# A nanobody meets a bacterial phosphatase

The starting design is a 116-residue nanobody set against a largely helical face of its target, a tyrosine-specific protein phosphatase domain-containing protein from a Deltaproteobacteria bacterium.

Target: MTFIWERLAIGTVEDLKNPGKFIGFILNVAEEIDVGRYGKLTGNRYNGLKYHKIPLVDGDPIPAKKMLEAIELIQRHIVAGKVLVACHYGLGRSTSIVIGYLCAAGMGYGEALNLVSSKRPGTDPMPDLKETIRKTLALYRRYRDAHSNDVGLEYGFRSGSTR

Starting binder: EVQLVESGGGLVQPGRSLTLSCAASGFTSGPEIMGWYRQAPGKQRELVAAILILSTIYADSVKGRFTISRDNAKNSIYLQMNSLRPEDTALYYCAAIDVPSLKDYWGQGTQVTVSS

Computed backbone of the complex, before any changes:
Amino acid sequence: MTFIWERLAIGTVEDLKNPGKFIGFILNVAEEIDVGRYGKLTGNRYNGLKYHKIPLVDGDPIPAKKMLEAIELIQRHIVAGKVLVACHYGLGRSTSIVIGYLCAAGMGYGEALNLVSSKRPGTDPMPDLKETIRKTLALYRRYRDAHSNDVGLEYGFRSGSTR
Amino acid sequence: EVQLVESGGGLVQPGRSLTLSCAASGFTSGPEIMGWYRQAPGKQRELVAAILILSTIYADSVKGRFTISRDNAKNSIYLQMNSLRPEDTALYYCAAIDVPSLKDYWGQGTQVTVSS
Repeated sequence: MTFIWERLAIGTVEDLKNPGKFIGFILNVAEEIDVGRYGKLTGNRYNGLKYHKIPLVDGDPIPAKKMLEAIELIQRHIVAGKVLVACHYGLGRSTSIVIGYLCAAGMGYGEALNLVSSKRPGTDPMPDLKETIRKTLALYRRYRDAHSNDVGLEYGFRSGSTR
Repeated sequence: EVQLVESGGGLVQPGRSLTLSCAASGFTSGPEIMGWYRQAPGKQRELVAAILILSTIYADSVKGRFTISRDNAKNSIYLQMNSLRPEDTALYYCAAIDVPSLKDYWGQGTQVTVSS
């Protein structure tokens, strides 16, 4: 697996098979990968680690709503521990999701793409990634603006509503 | 120079309340992710509450008792701690997570002691 930052890693199917106990949260973004075949999946835990799957089809544009869901999950878990985002090869779907997260967190698209590509050679983002991110950030801005007047958000995510 | 300065810690009885404050300075633009962590003696540092890009989160142990808030004009965050318990006794740290620079910033900590 490749850490682009101490809190955030990109990985492959081999990392999904054996993620290491130092990972605080696993985000599987590959439709074809079912970790229940490699270990014990019980509710939101895989081999005792926090786990979620957002199924993406390799070679397809990422739907903006799925990108937004992934961004919300990454930010929720990255403050408490190390996040692994994985697909089959760790070059397309997982890199695209991580680039989208970095953009939502304030990094420019070109900067995020260059960072991920430099740390993960062979990075090959999903089709239309820049447009997907533009659509995702428009959804994100509407969500953030709807909550921008809330001094002291009291109960965080409306927990369970981000699934 | 980036600085995070906590205040508001102290000794309180169980069931009482405290408010922690954290003032941030030295950021070119205010960090979007800020939060409170705590460390009890002999334990690992743990997340208490954070203001994220899209929302706010709380540790399960403090939900319904603690409230995090932000004043963007003052570049400050607050932690309202109600119904305090002895197990809330810890050194409380303010943190800022600056994703564009890939850096974490930490305050010196403020002690909260809940004694029966």

The binder's CDR2 loop rests on helices carrying target Gln75, Val79 and Tyr140, with framework residues also meeting Val79. CDR3 lies along target Trp5, while CDR1 reaches target Arg144. Numbering is sequential along each chain and follows no antibody scheme.

Nothing here is measured: all structures and outcomes are computed predictions. Each step mutates the binder and is compared with the reference, the best design so far.

## CDR1, CDR2 and the target helices

After mutating Ile33 to Phe, does the nanobody bind more or less avidly?

Result: Far less avidly, the prediction says. Ile33 only grazes target Val79 and Tyr101, and with Phe the binder cannot be placed reliably. A rigid aromatic ring may be too bulky here.

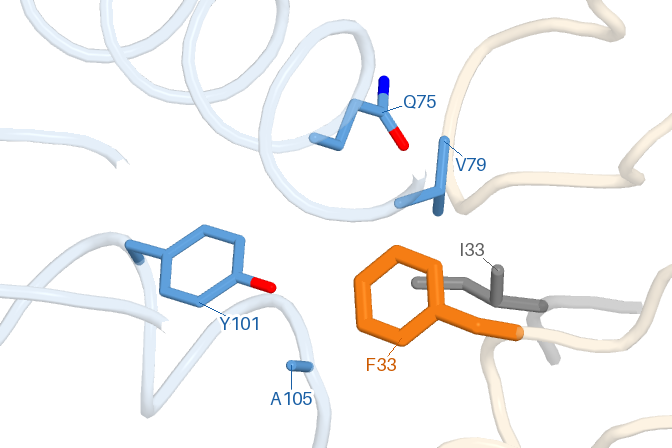
Ile33 to Phe, with the old side chain gray, the new one orange, and target Gln75, Val79, Tyr101 and Ala105 blue. Throughout, dashed lines are the polar contacts of just the one model drawn; the text counts only contacts that most of the models share.

Is Ile53 to Leu favorable or unfavorable for binding?

Result: Neither; it is modelled as neutral, and the reference stays. Both isomers cover target Ala105 and Tyr140, although the residue's backbone hydrogen bond moves from target Gln75 to Tyr140. This nonpolar patch seems to accept either shape.

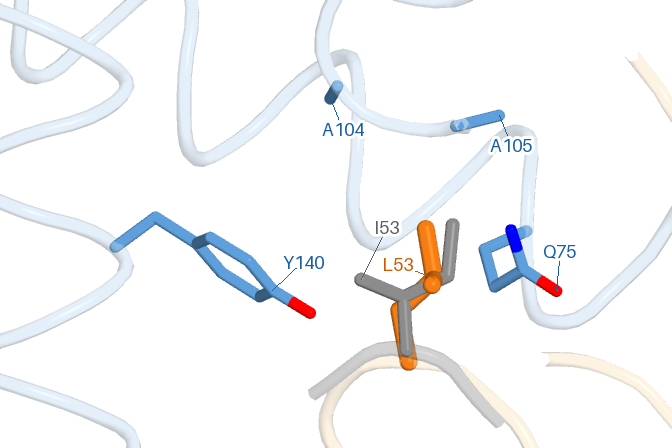
Ile53 to Leu beside target Gln75, Ala105 and Tyr140.

Should Tyr58 to Arg go into an affinity-maturation round?

Result: Optional; predicted binding is unaffected, and Tyr stays. Tyr58 merely brushes target Glu154, and Arg finds no lasting partner despite its complementary charge.

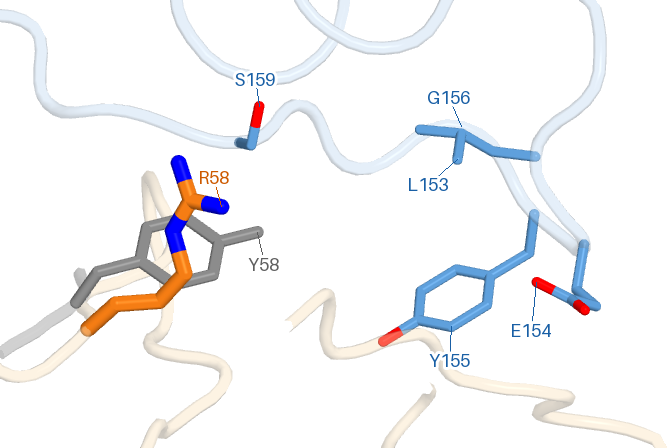
Tyr58 to Arg near target Leu153, Glu154 and Tyr155.

Briefly, what does Leu52 to Gln do to binding?

Result: It improves predicted binding, giving a new reference. Leu lies against target Gln75 and Val79. Gln keeps the Val79 contact and hydrogen-bonds to the Gln75 backbone, which may explain the gain. The binder also shifts: its Ile53 trades target Ala105 for Arg144, and its Ile97 leaves Val79.

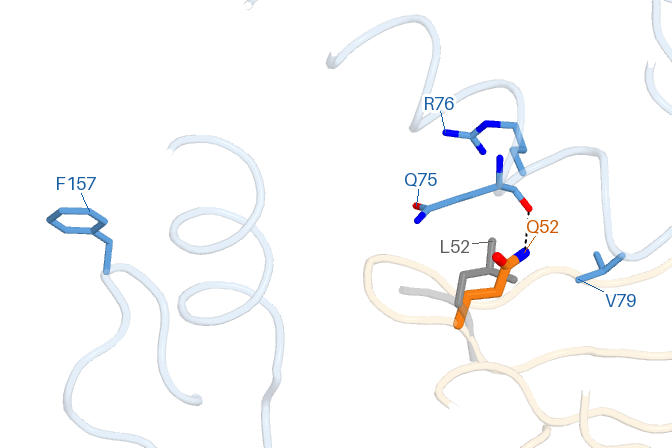
Leu52 to Gln with target Gln75, Arg76 and Val79.

Is a variant combining Gln52 to Leu, Ile53 to Leu, Leu54 to Ile and Ser55 to Gly a stronger or weaker binder than the reference?

Result: Stronger, as modelled, and it becomes the reference. Leu52 gives up the amide's hydrogen bond but nestles against target Gln75, Arg76 and Val79. The backbones of Leu53 and Ile54 now bond to Gln75, and Gly55 skims target Leu153 where Ser had no steady partner. Binder Ile97 regains Val79 as Ile57 loses it. Glycine's flexibility may help the loop settle, but no mutation can be credited alone.

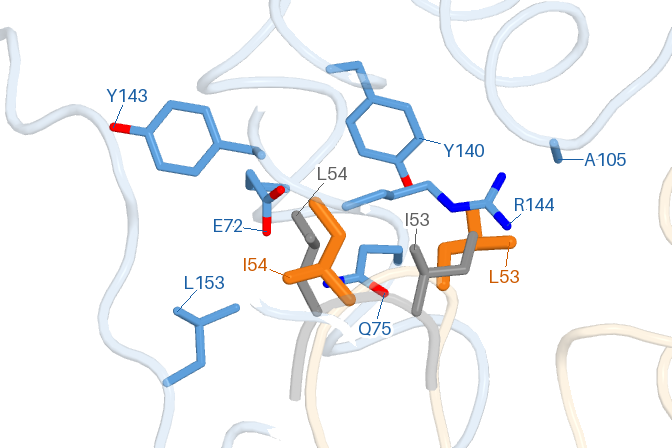
Leu54 to Ile and Ile53 to Leu among target Gln75, Tyr140, Tyr143 and Arg144.

Would leaving Glu32 to Asp off the panel mean missing a better binder?

Result: No, computed binding is about the same, so Glu stays. The shorter Asp loses the salt bridge to target Arg144 and the pose shifts, suggesting that this bridge contributes little.

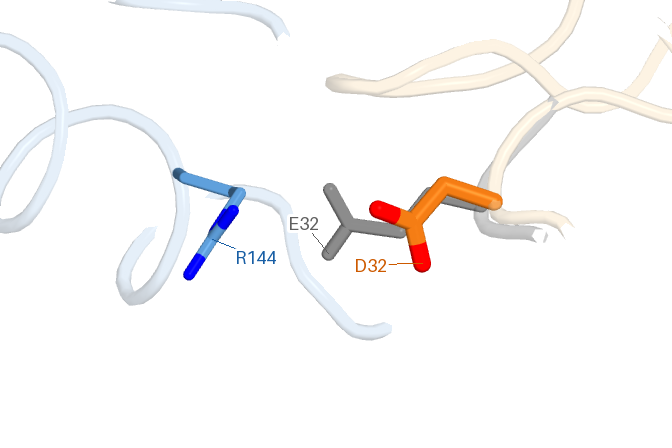
Glu32 to Asp, shown with target Arg144.

## CDR3, the target strand and the neighboring loops

With Ile97 to Gln, does the nanobody hold the target more or less tightly?

Result: Much less tightly, by prediction, and Ile stays. Ile97 spans target Trp5, Arg7 and Val79, whereas Gln keeps only Trp5 and Arg7. Burying an amide without a hydrogen-bond partner probably adds to the cost.

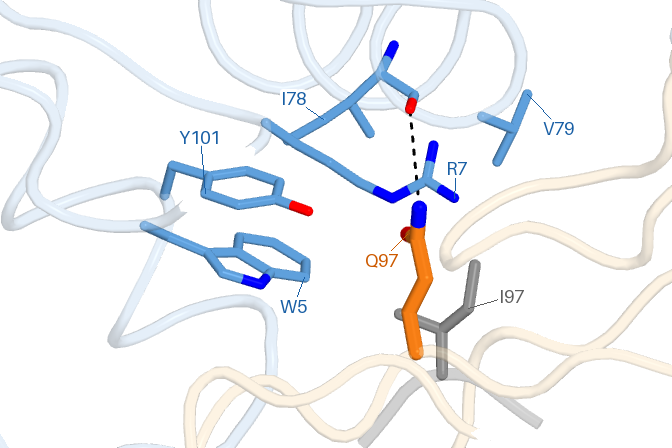
Ile97 to Gln amid target Trp5, Arg7 and Val79.

Taken together, are Ile54 to Thr, Ile57 to Leu, Val99 to Ile and Asp104 to Ile favorable or unfavorable?

Result: Strongly unfavorable in the model, so none is kept. In the reference, Ile54 covers target Tyr140, Tyr143 and Arg144, Ile57 meets target Arg76, Val99 sits against target Trp5, and Asp104 pairs with target Arg7. The variant has no dependable pose; lost nonpolar surface and lost charge could both contribute.

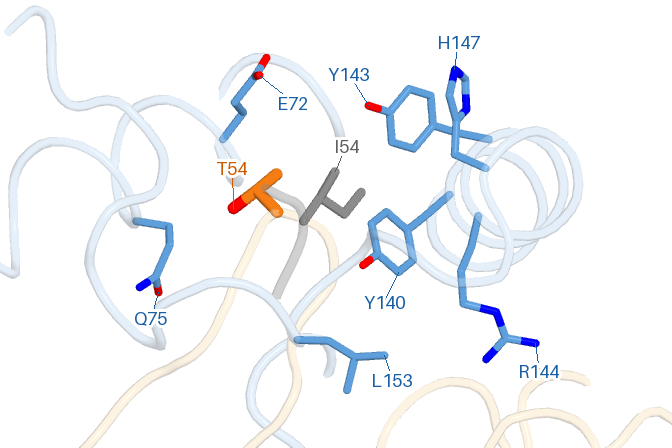
Ile54 to Thr with target Gln75, Tyr140, Tyr143 and Arg144.

Do Glu32 to Thr, Ile33 to Gln and Leu52 to Phe, as a set, belong in a maturation round?

Result: No; they are expected to undermine binding severely. Thr32 swaps the salt bridge for contact with target Ala105, Gln33 hydrogen-bonds to target Tyr101, and Phe52 keeps Leu's partners. However, the binder shifts, breaking its Leu53 backbone bond to target Gln75 and parting its Leu47 and Ile54 from target Ala80 and Arg144, respectively. Those losses may outweigh the local gains.

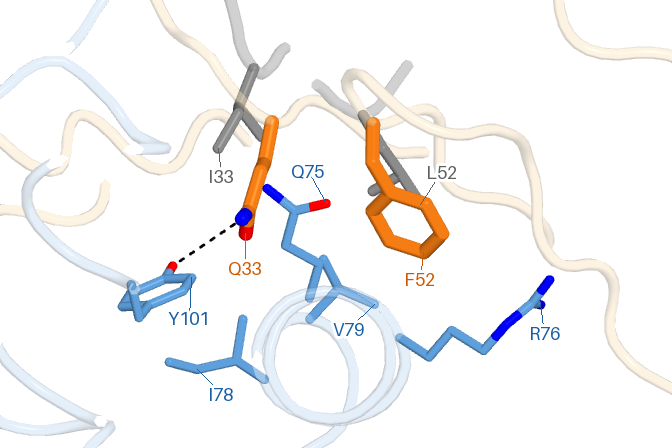
Leu52 to Phe and Ile33 to Gln beside target Gln75, Arg76, Val79 and Tyr101.

In short, how does Asp104 to Ser affect binding?

Result: It greatly impairs predicted binding, and Asp stays. Asp104 forms a salt bridge with target Arg7 while lying near the like-charged target Glu6. With Ser, no convincing complex emerges, suggesting that the attraction matters more than the repulsion.

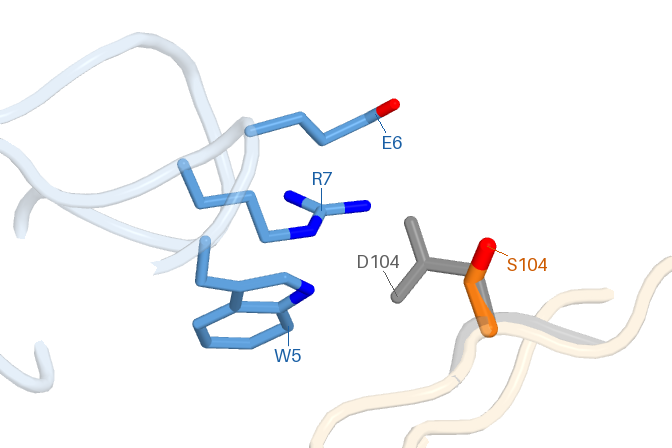
Asp104 to Ser, laid onto the reference pose, with target Trp5, Glu6 and Arg7.

Does Gly55 to Gln make a stronger or weaker binder than the reference?

Result: Far weaker, as computed, so Gly remains. A faint contact with target Leu153 gives way to faint ones with target Glu72, Gln75 and Arg76, while binder Leu52 loses Arg76. A long side chain may crowd the loop or restrict its backbone.

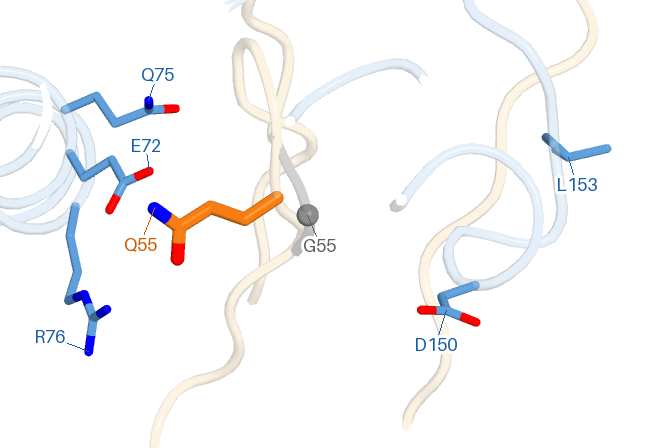
Gly55 to Gln near target Glu72, Gln75, Arg76 and Leu153.

Would skipping the combination of Glu32 to Gln, Ile54 to Pro, Ile97 to Tyr and Val99 to Lys overlook a better binder?

Result: No, drop it; predicted binding declines steeply. There is no trustworthy pose to inspect, but chemistry offers suspects. Pro could distort the backbone that bonds to target Gln75, while bulky Tyr and charged Lys replace compact nonpolar groups against target Trp5.

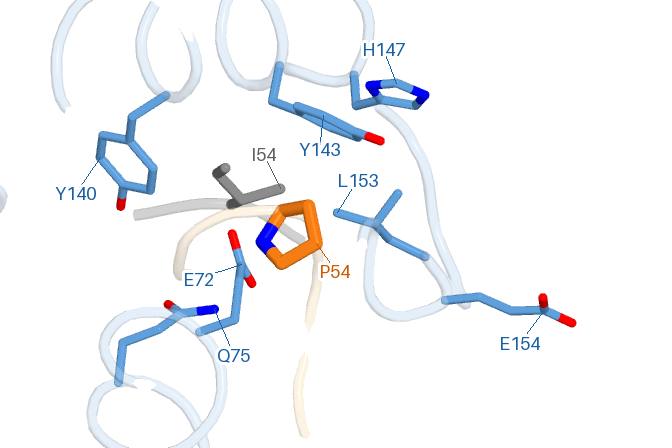
Ile54 to Pro, overlaid on the reference pose, with target Gln75, Tyr140 and Tyr143.

After Ile97 to Gln, Pro100 to Gln, Leu102 to Asp and Lys103 to Glu, is binding more or less avid?

Result: Far less avid in the prediction, and the reference stands. The original residues together cover target Trp5, Val79, Ala105, Gly106 and Leu115, a mostly nonpolar surface, and their polar replacements yield no reliable placement. Ile97 to Gln is very damaging alone, so the others' share is unknown.

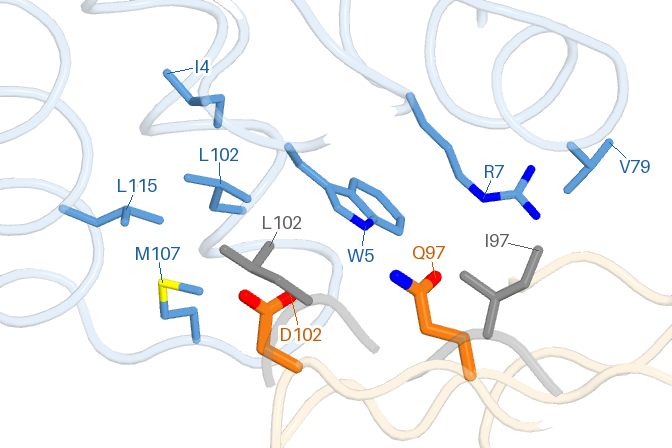
Binder Leu102 to Asp and Ile97 to Gln, laid onto the reference pose, with target Trp5, Arg7, Val79 and Leu115.

Is the set Leu53 to Phe, Ile97 to Met and Leu102 to Gln favorable or unfavorable?

Result: Unfavorable, as modelled, and it is set aside. All three keep their earlier partners, with Phe53 adding target Tyr101 and Met97 adding target Ile78. The pose shifts, though, and binder Pro100 leaves target Gly106. The contacts do not clearly explain the decline; touching more need not mean fitting better.

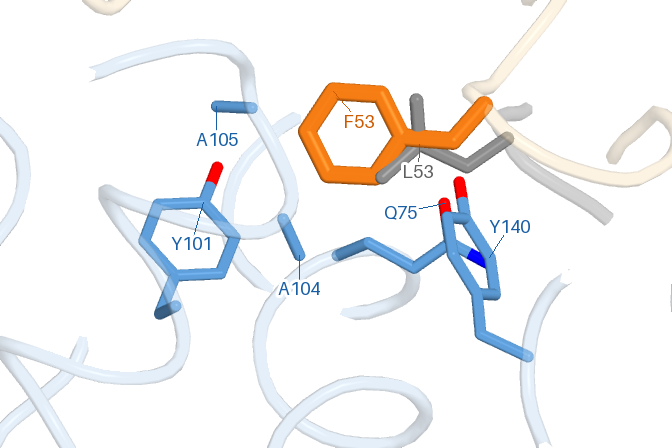
Leu53 to Phe among target Gln75, Tyr101, Ala105 and Tyr140.

Should Ile57 to Leu, Ile97 to Val and Val99 to Leu enter a maturation round together?

Result: No; they sharply undermine predicted binding. Ile57 rests on target Arg76, and Ile97 and Val99 both meet target Trp5, but the variant finds no credible pose. Every replacement is still aliphatic, so size and branching probably matter at one or more of these positions.

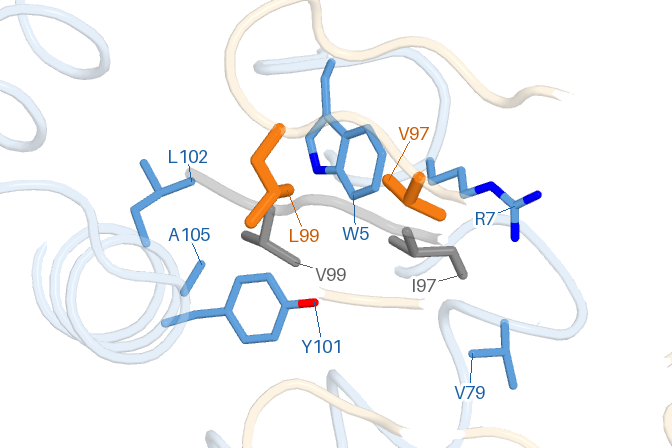
Val99 to Leu and Ile97 to Val with target Trp5, Val79, Tyr101 and Ala105.

## The rim of the interface

Briefly, what do Glu32 to Lys, Ile57 to Thr and Ser101 to Arg do to binding?

Result: They improve computed binding, and all three enter the reference. Lys32 gives up the bridge to target Arg144 and only grazes target Tyr155. Thr57 touches target Arg76 more lightly than Ile, and Arg101, like Ser, has no steady partner. The binder becomes more positive, but its contacts do not explain the gain.

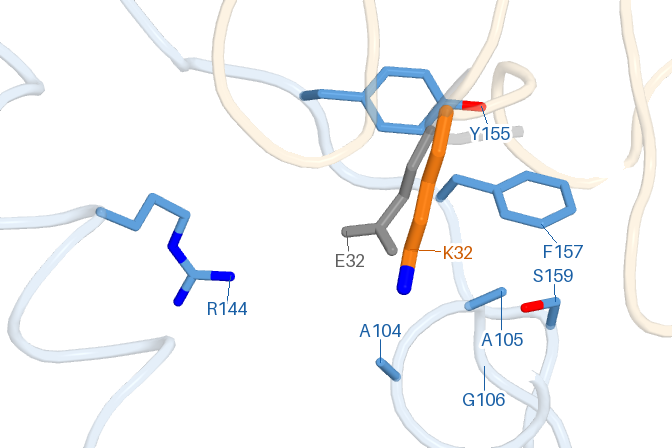
Glu32 to Lys near target Ala105, Arg144 and Tyr155.

Is the Asp98 to Leu variant stronger or weaker than the reference?

Result: Weaker, by prediction, so Asp stays. Neither side chain makes lasting contact with the target, yet the pose shifts, and target Val79 meets binder Ile33 instead of Ile97. Asp98 may help shape CDR3.

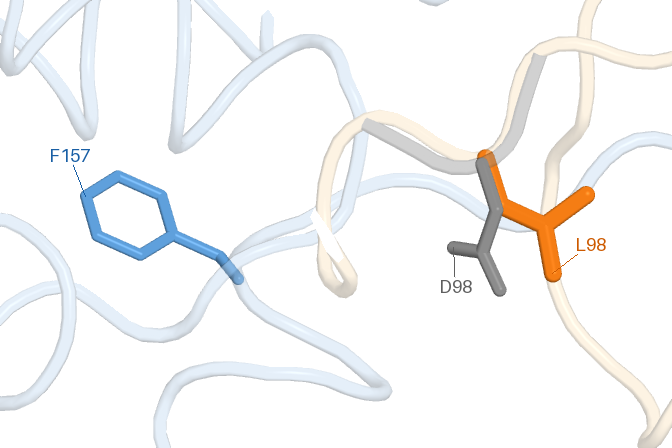
Asp98 to Leu, shown with target Phe157.

Would omitting Pro31 to Leu mean missing a better binder?

Result: No, expected binding is about the same, and Pro stays. Neither residue engages the target steadily, which fits the neutral outcome.

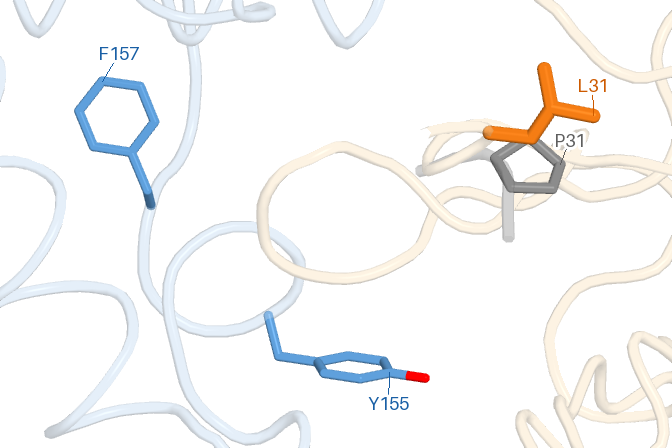
Pro31 to Leu with target Tyr155 and Phe157.

## The whole interface

The best design carries Glu32 to Lys, Ile53 to Leu, Leu54 to Ile, Ser55 to Gly, Ile57 to Thr and Ser101 to Arg. It is predicted to bind far better than the starting design, with a confidently modelled interface.

Final binder: EVQLVESGGGLVQPGRSLTLSCAASGFTSGPKIMGWYRQAPGKQRELVAAILLIGTTYADSVKGRFTISRDNAKNSIYLQMNSLRPEDTALYYCAAIDVPRLKDYWGQGTQVTVSS

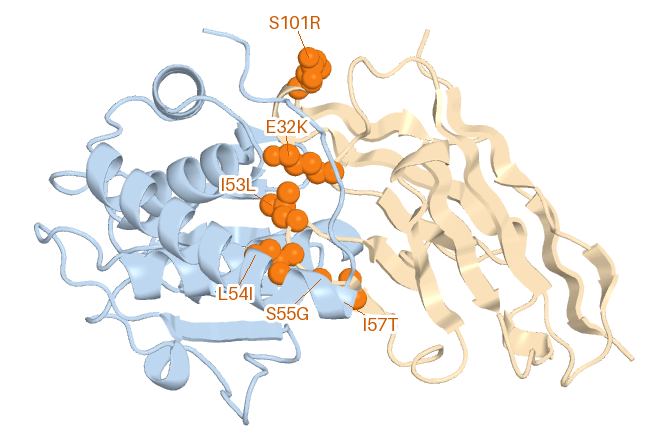
The final complex, with the target pale blue, the binder pale orange and side chains that differ from the start as orange spheres.

The predictions favor closely fitted nonpolar side chains supported by backbone hydrogen bonds. On the helices, binder Tyr37, Leu47, Ala50 and Leu52 surround target Val79, although position 52 also accepts a hydrogen-bonding Gln. Aliphatic residues at binder positions 53 and 54 cover target Tyr140 while their backbones bond to target Gln75, and a small residue suits position 55.

Around target Trp5, the predictions favor binder Ile97, Val99 and Leu102, with Pro100 on nearby target Ala105 and an acidic residue at 104 for target Arg7. Single mutations support Ile97 and Asp104; evidence for the others comes from contacts and combinations.

The changes to avoid are an aromatic ring at binder position 33, a long side chain at 55, a polar one at 97, Leu at 98 and loss of the charge at 104. Positions 31, 32 and 58 look more forgiving, and the salt bridge to target Arg144 appears dispensable.